# Fitting a nanobody to a fruit fly bromodomain

A protein surface that mixes charged and oily groups poses two chemical problems at once. A binder has to cover the nonpolar side chains closely, and it has to compensate the polar groups for any water it strips from them. The site considered here, on the Bromo domain of the Bromodomain-containing protein homolog from Drosophila melanogaster, is such a surface, with acidic loops lying beside aromatic and aliphatic side chains.

Target sequence: LQLNPLEAALNKLLDALEARDSMQIFREPVDTSEVPDYTDIVKQPMDLGTMRAKLKECQYNSLEQLEADFDLMIQNCLAYNNKDTVFYRAGIRMRDQAAPLFVQV

Starting nanobody (VHH) sequence: QLQLVESGGGLVQAGGSLRLSCTASGSAYLMGWFRQGPGKEREFVASINVGSGSIYYADSVKGRFTISRDNAKNTLYLQMNSLKSEDTAVYYCAALRYGGPNPDNDHWGKGTRVTVSS

This is the structural model for those sequences.
Amino acid sequence: LQLNPLEAALNKLLDALEARDSMQIFREPVDTSEVPDYTDIVKQPMDLGTMRAKLKECQYNSLEQLEADFDLMIQNCLAYNNKDTVFYRAGIRMRDQAAPLFVQV
Amino acid sequence: QLQLVESGGGLVQAGGSLRLSCTASGSAYLMGWFRQGPGKEREFVASINVGSGSIYYADSVKGRFTISRDNAKNTLYLQMNSLKSEDTAVYYCAALRYGGPNPDNDHWGKGTRVTVSS
């Protein structure tokens, strides 16, 4: 099996996004056993690890689909976390630092 | 209130080792170490997701530093090997929670100083 050019480009984009997750809080799904009320507020969880898995399963047919999942991940973070927390501020910083990556692609 | 007390800092020669400890009065979603070098912003060093056990390191310390946790003692450790002058910093223990509808529970220790000399 061979990687297609879109998959290769999206893998590089995900690598760049992960580099902006300096505190490593977007790498894996929020553990709902540790945060029991999470899915009361967040109906469609998303994280960078899930995005990488979806890419490996060929579930992205465009850059825009991956960007939509990234935006979902950020919106979930901002919706669940109190604005005065490290996690909320990390979501804002991640959104701002990642924005140029989507313009350049 | 969650309290964090770091220890184990000191002066060490380049190439040497130190082990930092952080005694915590409780737990959080992520526990980890951050550091602030002279004239620099605080930066991430290493973390443990308490539930899953997943461990993450900043690229600058991979292979040299090892984070671990003793759940029975509520103690977080950072084993620092092959120390370099650029590792000179105040090291902070952190305990971070998801802050949803509950109050903000980000917690930081006062820090422990590590100085690496040649």

All structures and binding outcomes described here are computed, not measured. Numbering runs sequentially along each chain and follows no antibody scheme. Each candidate is made from, and compared with, the working design, meaning the best one so far. CDR1, CDR2 and CDR3 are the nanobody's variable loops.

## Candidate 1: Asp106Thr

Asp106Thr has a predicted consequence for complex formation: a loss. Near the end of CDR3, the binder's Asp106 rests against target Thr85 and Val86, hydrogen bonds to the Val86 backbone and forms a salt bridge with target Arg89. With threonine, no reliable binding pose emerges. A neutral, branched side chain is probably a poor substitute for the carboxylate, so Asp106 stays.

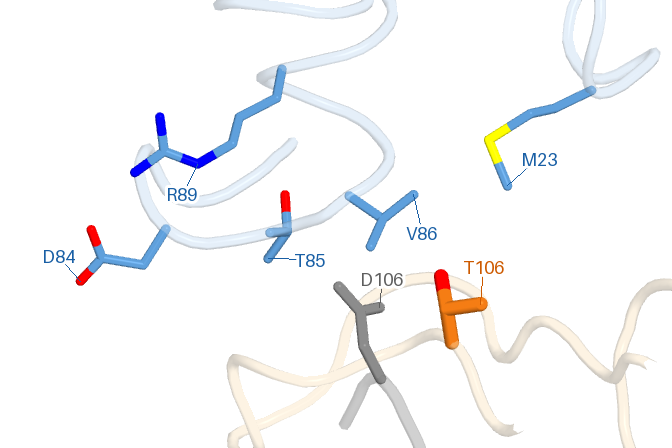
Asp106Thr near target Thr85, Val86 and Arg89, with the old side chain gray, the new one orange and target residues blue. Only one of the repeated predictions is pictured each time, with dashes for its possible hydrogen bonds; the text counts only contacts that most of the models share.

## Candidate 2: Gly99Ser

If Gly99Ser goes ahead, the working design is expected to remain much the better binder. Gly99, in CDR3, only grazes target Asn81 and Asn82, yet the serine variant cannot be placed with confidence. Glycine fits tight spaces and allows backbone angles that other residues resist, and either property could matter here.

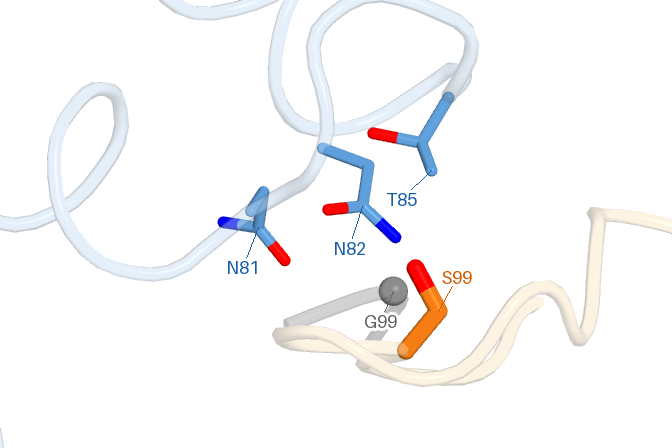
Gly99Ser beside target Asn81, Asn82 and Thr85.

## Candidate 3: Asn105Ala

The Asn105Ala variant's predicted affinity rises far above that of the working design. Asn105 of CDR3 has no stable contact with the target, and alanine merely brushes target Thr85. Elsewhere, the backbone of binder Tyr57 gains a hydrogen bond to target Gln24, while binder Phe44 leaves Gln24 and binder Asp106 loses its salt bridge.

These exchanges do not explain so large a gain, although alanine may help the loop settle. Asn105Ala is carried forward.

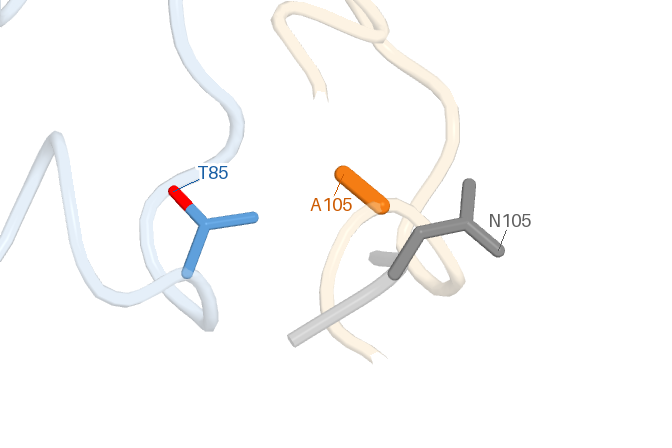
Asn105Ala beside target Thr85.

## Candidate 4: Pro101His + Asn102Met

The Pro101His + Asn102Met change seems to hurt predicted binding badly. In CDR3, the Pro101 backbone hydrogen bonds to target Asn82, and binder Asn102 lightly touches target Asn82 and Thr85. The double mutant has no dependable pose. Losing proline's rigid ring may loosen the loop, but the two effects cannot be separated, and neither mutation is kept.

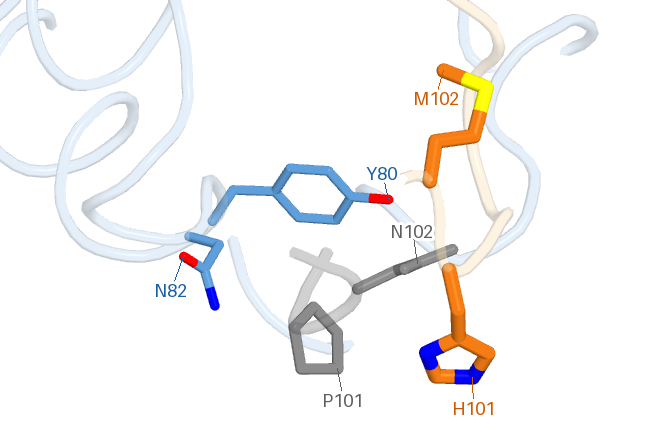
Pro101His + Asn102Met, laid onto the earlier design's pose, near target Tyr80 and Asn82.

## Candidate 5: Leu96Trp + Gly99Val

For Leu96Trp + Gly99Val, the computed result is a large loss. Binder Leu96 makes a hydrophobic contact with target Val86 and Phe87, while binder Gly99 now sits at the edge of target Tyr80. Enlarging both leaves the complex without a convincing arrangement. Tryptophan may be too bulky, but given the serine result at position 99, valine alone could be responsible.

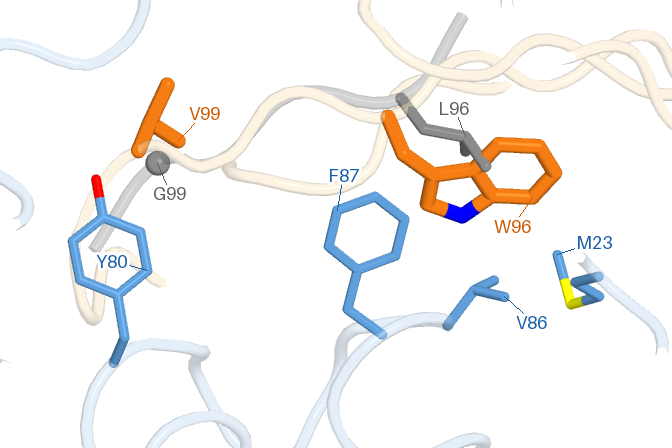
Leu96Trp + Gly99Val with target Met23, Tyr80, Val86 and Phe87.

## Candidate 6: Pro101Tyr

If Pro101Tyr is made, the working design is predicted to stay the better binder. The backbone hydrogen bond from binder position 101 to target Asn82 disappears, and tyrosine offers only a glancing touch in return. Proline probably helps by holding the main chain where that bond can form.

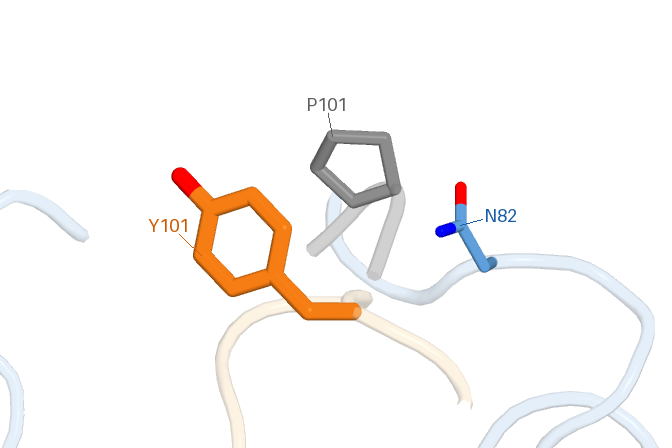
Pro101Tyr beside target Asn82, with the old binder laid onto the new pose.

## Candidate 7: Gly100Arg

The Gly100Arg variant's modelled affinity sinks far below that of the working design. Binder Gly100 and target Asn82 share a hydrogen bond between their backbones. Arginine lies against target Tyr80 but gives up that bond. Main-chain pairing needs a close approach at a suitable angle, which a long side chain may prevent.

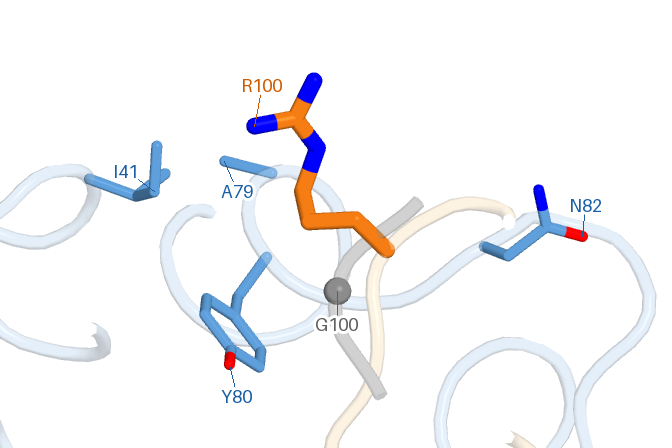
Gly100Arg among target Ile41, Ala79, Tyr80 and Asn82.

## Candidate 8: Asn102Asp

The Asn102Asp change appears to weaken predicted binding greatly. Both residues just skim target Asn82 and Thr85, and the visible difference lies elsewhere: binder Tyr57 loses its backbone hydrogen bond to target Gln24. The local contacts do not account for the result. Since the two side chains are nearly the same shape, the added negative charge is a plausible cause.

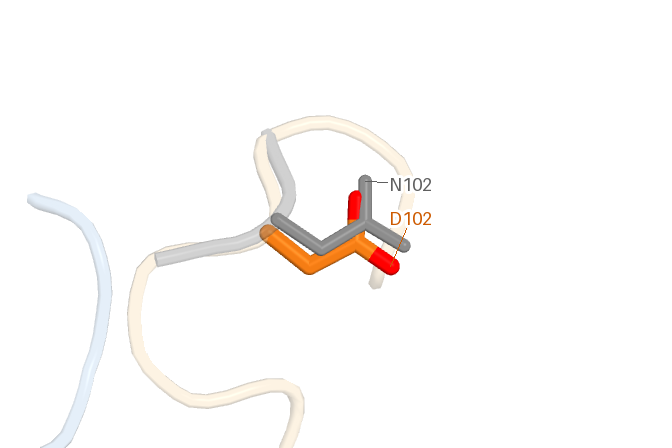
Asn102Asp, with no target residue close enough to be drawn.

## Candidate 9: Tyr29Asn

The predicted effect of Tyr29Asn on complex formation is a large loss. Tyr29, in CDR1, lies against target Asp31, Glu34 and Val35 and hydrogen bonds to the Asp31 backbone. The asparagine variant finds no well-defined pose. Asparagine can also hydrogen bond, but it probably lacks the reach and broad surface needed to engage this target loop.

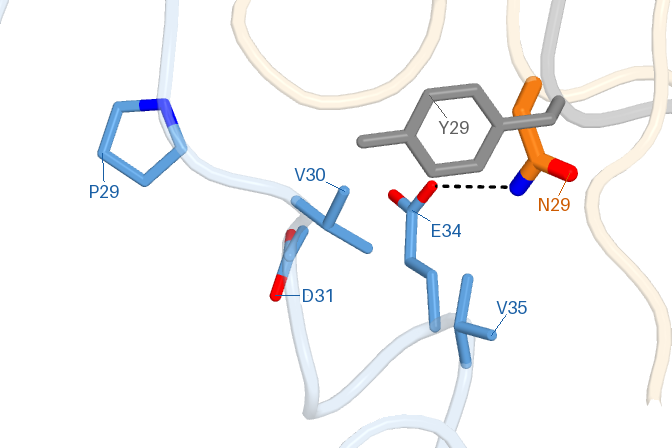
Tyr29Asn near target Pro29, Val30, Asp31, Glu34 and Val35.

## Candidate 10: Gly51Ser + Ser54Asn

If Gly51Ser + Ser54Asn goes ahead, the working design is predicted to be outperformed. Both positions lie in CDR2. Binder Gly51 has no lasting contact, whereas serine hydrogen bonds to target Asp31 and nestles against Asp31 and Glu34. Binder Ser54, which bonds to target Glu28 in the starting design, scarcely reaches it in the working design. Asparagine both packs against it and hydrogen bonds to it. Binder Phe44 also regains target Gln24.

Neutral hydrogen-bond donors suit carboxylates, likely by standing in for displaced water. Neither mutation is tested alone, so both go forward with the credit undivided.

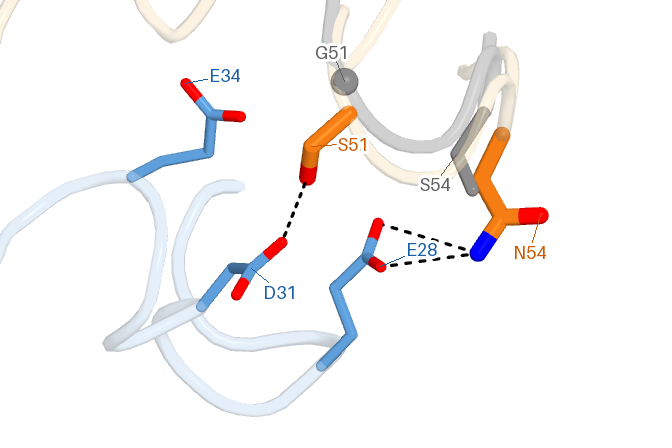
Gly51Ser + Ser54Asn with target Glu28, Asp31 and Glu34.

## Candidate 11: Gly100Leu

The Gly100Leu variant's computed affinity falls below that of the working design. The backbone of binder Gly100 now bonds to target Tyr80 as well as Asn82. Leucine trades these for packing and a backbone hydrogen bond with target Val86, and the whole pose shifts. Binder Leu30, for example, moves from target Phe87 to Ile25, and binder Phe44 leaves target Met23. The new contacts apparently do not repay those lost.

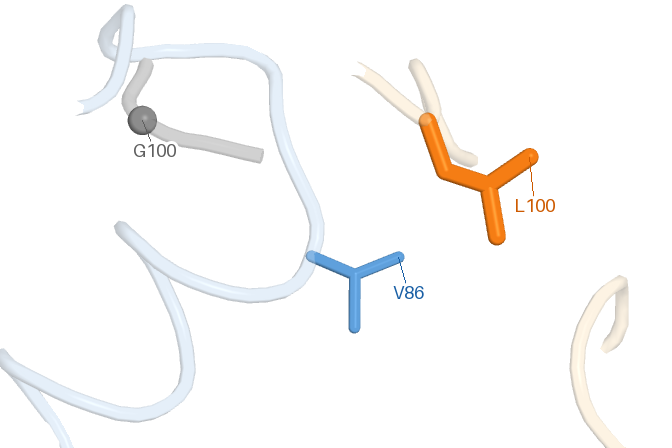
Gly100Leu beside target Val86, with the old binder laid onto the new pose.

## Candidate 12: Ala105His

The Ala105His change seems to hurt modelled binding. Histidine presses on target Thr85, which alanine hardly reaches. However, binder Tyr98 and Gly100 lose their backbone hydrogen bonds to target Tyr80, and binder Tyr29 loses contact with target Val30. Alanine outranks both asparagine and histidine here, suggesting that a small side chain lets the rest of CDR3 seat better.

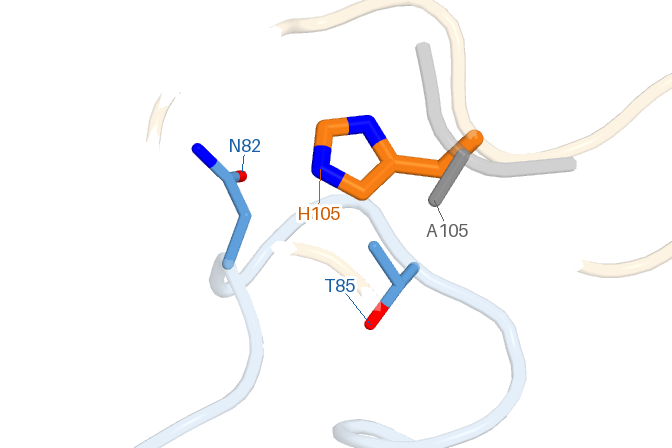
Ala105His near target Asn82 and Thr85.

## Candidate 13: Leu30Tyr

For Leu30Tyr, the predicted consequence is a gain. Leu30 of CDR1 leans on target Phe87. Tyrosine keeps that contact and also reaches target Ile25, although binder Tyr98 comes away from target Asn81. The larger, flat ring probably covers this hydrophobic patch more fully than leucine can. Leu30Tyr joins the working design.

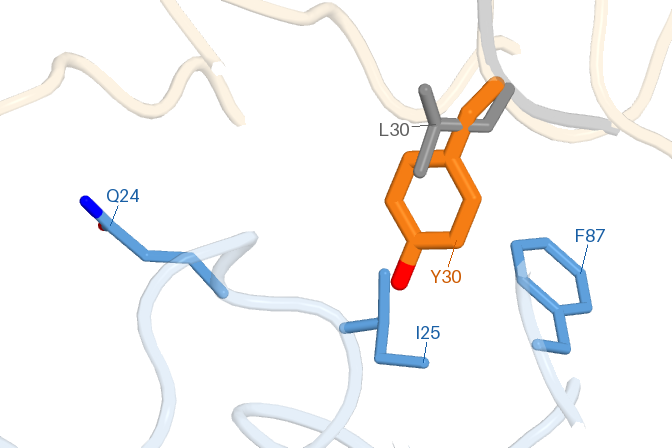
Leu30Tyr with target Gln24, Ile25 and Phe87.

## Candidate 14: Gly100Tyr + Asn102Glu

If Gly100Tyr + Asn102Glu is introduced, the working design is expected to be the better binder by far. Binder Tyr100 loses glycine's backbone bonds to target Tyr80 and Asn82 and finds no steady partner, while binder Glu102 only grazes Asn82.

The damage spreads along CDR3: Tyr98 and Pro101 lose their backbone bonds to the target, and Pro103 lifts off target Asn82. Renewed contact between binder Tyr98 and target Asn81 evidently does not compensate. This candidate alone cannot apportion the loss.

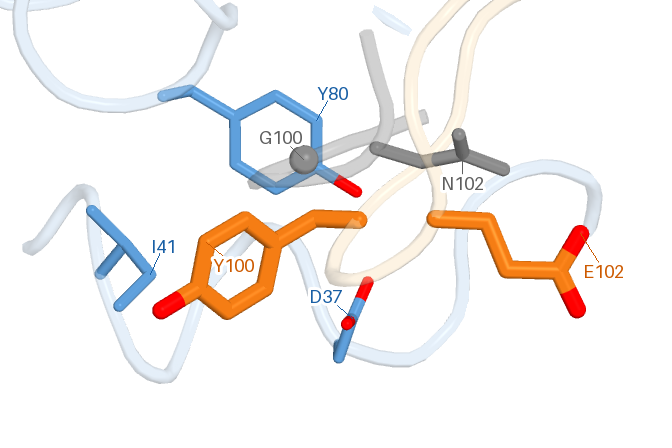
Gly100Tyr + Asn102Glu with target Asp37, Ile41 and Tyr80.

## Candidate 15: Gly99Tyr

The Gly99Tyr variant's predicted affinity drops far below that of the working design. Despite its size, tyrosine makes only faint contact with target Tyr80, Asn81 and Asn82. Its binder neighbours Tyr98 and Gly100 lose their backbone bonds to Tyr80, and binder Pro103 parts from Asn82. Together with the serine result, this suggests that even a small side chain at position 99 disturbs the loop.

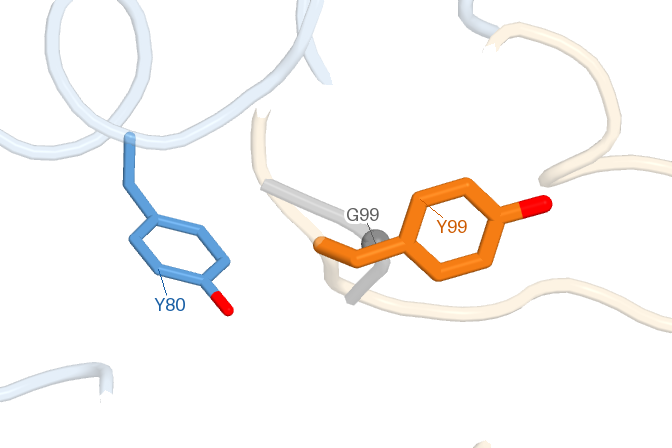
Gly99Tyr beside target Tyr80.

## Candidate 16: Gly100Tyr

The Gly100Tyr change by itself appears to reduce predicted binding. The ring just brushes target Asp37 and Tyr80, while binder positions 98, 100 and 101 lose their backbone bonds to target Tyr80 and Asn82, and binder Pro103 loses its packing. The penalty is milder than for Gly100Tyr + Asn102Glu, implying that glutamate adds a cost of its own. That agrees with the result for aspartate at position 102.

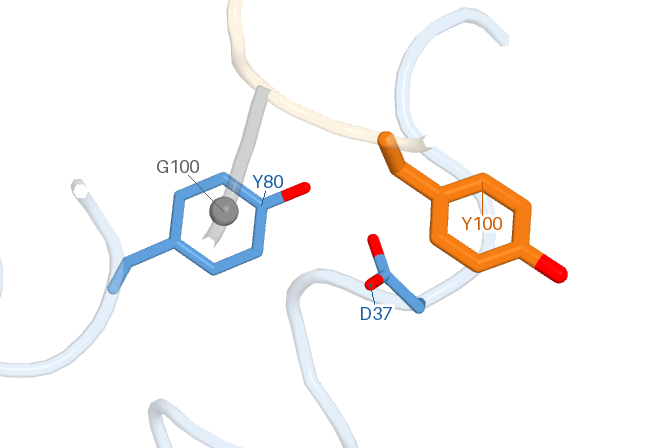
Gly100Tyr near target Asp37 and Tyr80, with the old binder laid onto the new pose.

## Candidate 17: Tyr29Phe

The computed effect of Tyr29Phe on complex formation is a loss. Phenylalanine still lies along the target loop, against Val30, Asp31 and Val35, but the hydrogen bond to the Asp31 backbone and the contact with Glu34 are gone. Binder Tyr98 regains target Asn81. Because only a hydroxyl is removed, that group appears to matter, and the heavier loss with asparagine suggests that the ring matters too.

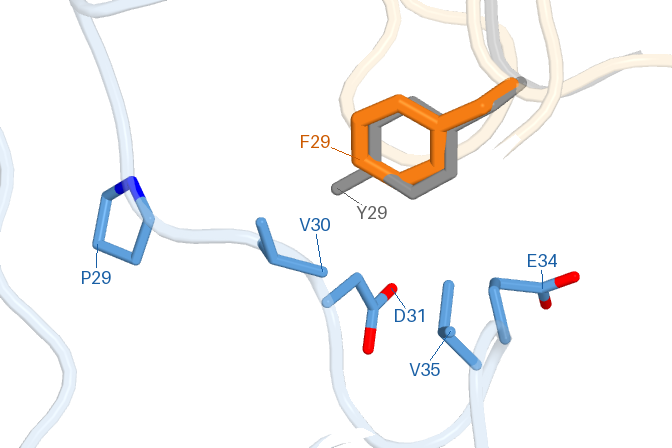
Tyr29Phe near target Val30, Asp31, Glu34 and Val35.

## Candidate 18: Tyr29Arg

If Tyr29Arg goes ahead, the working design is predicted to remain far the stronger binder. Arginine forms salt bridges with target Glu28 and Glu34 but abandons tyrosine's hold on target Asp31 and Val35. Binder Ser51 also loses Asp31, and binder Phe44 loses target Gln24. Salt bridges near a surface compete with water, and these probably return less than the fitted ring and hydrogen bonds they replace.

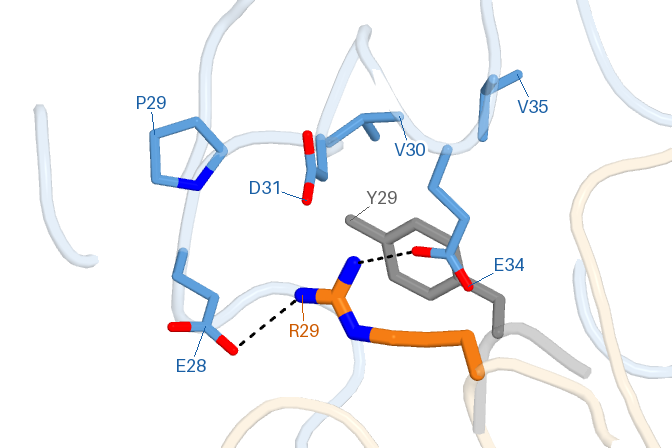
Tyr29Arg among target Glu28, Asp31, Glu34 and Val35.

## Candidate 19: Tyr29Ala + Asp106Gln

The Tyr29Ala + Asp106Gln variant's expected affinity sinks far below that of the working design. Alanine removes the binder ring and hydroxyl that engage target Asp31, and glutamine puts a longer, neutral group where aspartate bonds to the backbone of target Val86. No trustworthy pose results. Earlier candidates show both positions to be sensitive, but their shares in this loss are unknown.

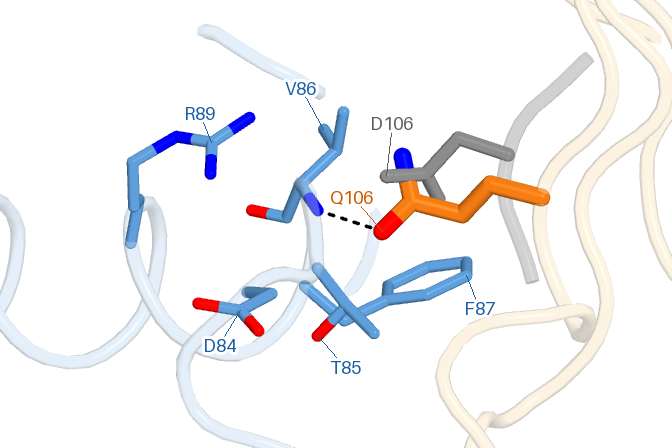
The Asp106Gln mutation near target Asp84, Thr85, Val86, Phe87 and Arg89.

## The resulting design

The best design overall is candidate 13, which carries Leu30Tyr + Gly51Ser + Ser54Asn + Asn105Ala. It is predicted to bind far better than the starting nanobody, and its interface is modelled with confidence.

Final sequence: QLQLVESGGGLVQAGGSLRLSCTASGSAYYMGWFRQGPGKEREFVASINVSSGNIYYADSVKGRFTISRDNAKNTLYLQMNSLKSEDTAVYYCAALRYGGPNPDADHWGKGTRVTVSS

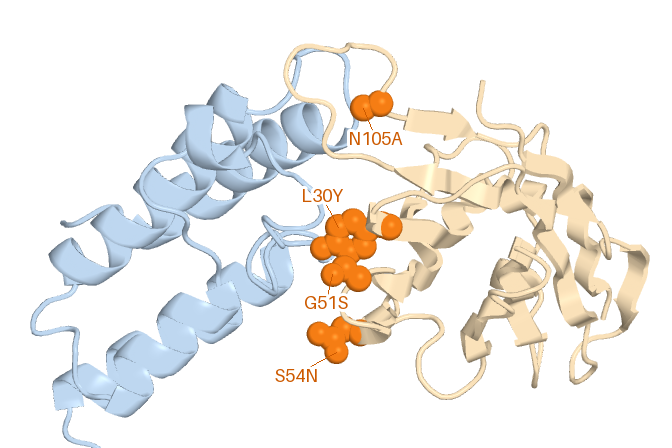
The whole final complex, with the target pale blue, the binder pale orange and side chains that differ from the start as orange spheres.

## What this target wants from a binder

Along the target's acidic loop, at Glu28, Asp31 and Glu34, the predictions favor neutral hydrogen-bond donors, supplied by binder Asn49, Ser51, Ser52, Asn54 and Tyr56. Binder position 29 does best with tyrosine, which offers both ring and hydroxyl. Shrinking it, removing the hydroxyl or substituting a positive charge is disfavored.

For the nonpolar patch of target Ile25, Val86 and Phe87, the predictions favor tyrosine over leucine at binder position 30, alongside binder Leu96 and Tyr98. Framework residues Phe34 and Phe44 cover target Met23, although their contribution is untested.

Near target Tyr80 and Asn82, the favored designs rely largely on the binder's main chain. They keep Gly99, Gly100 and Pro101, with a neutral asparagine at 102, a small alanine at 105 and an aspartate at 106 to meet the backbone of target Val86. The predictions argue against adding side chains to those glycines, placing an acid at 102, or gaining a local contact at the expense of the loop's backbone hydrogen bonds.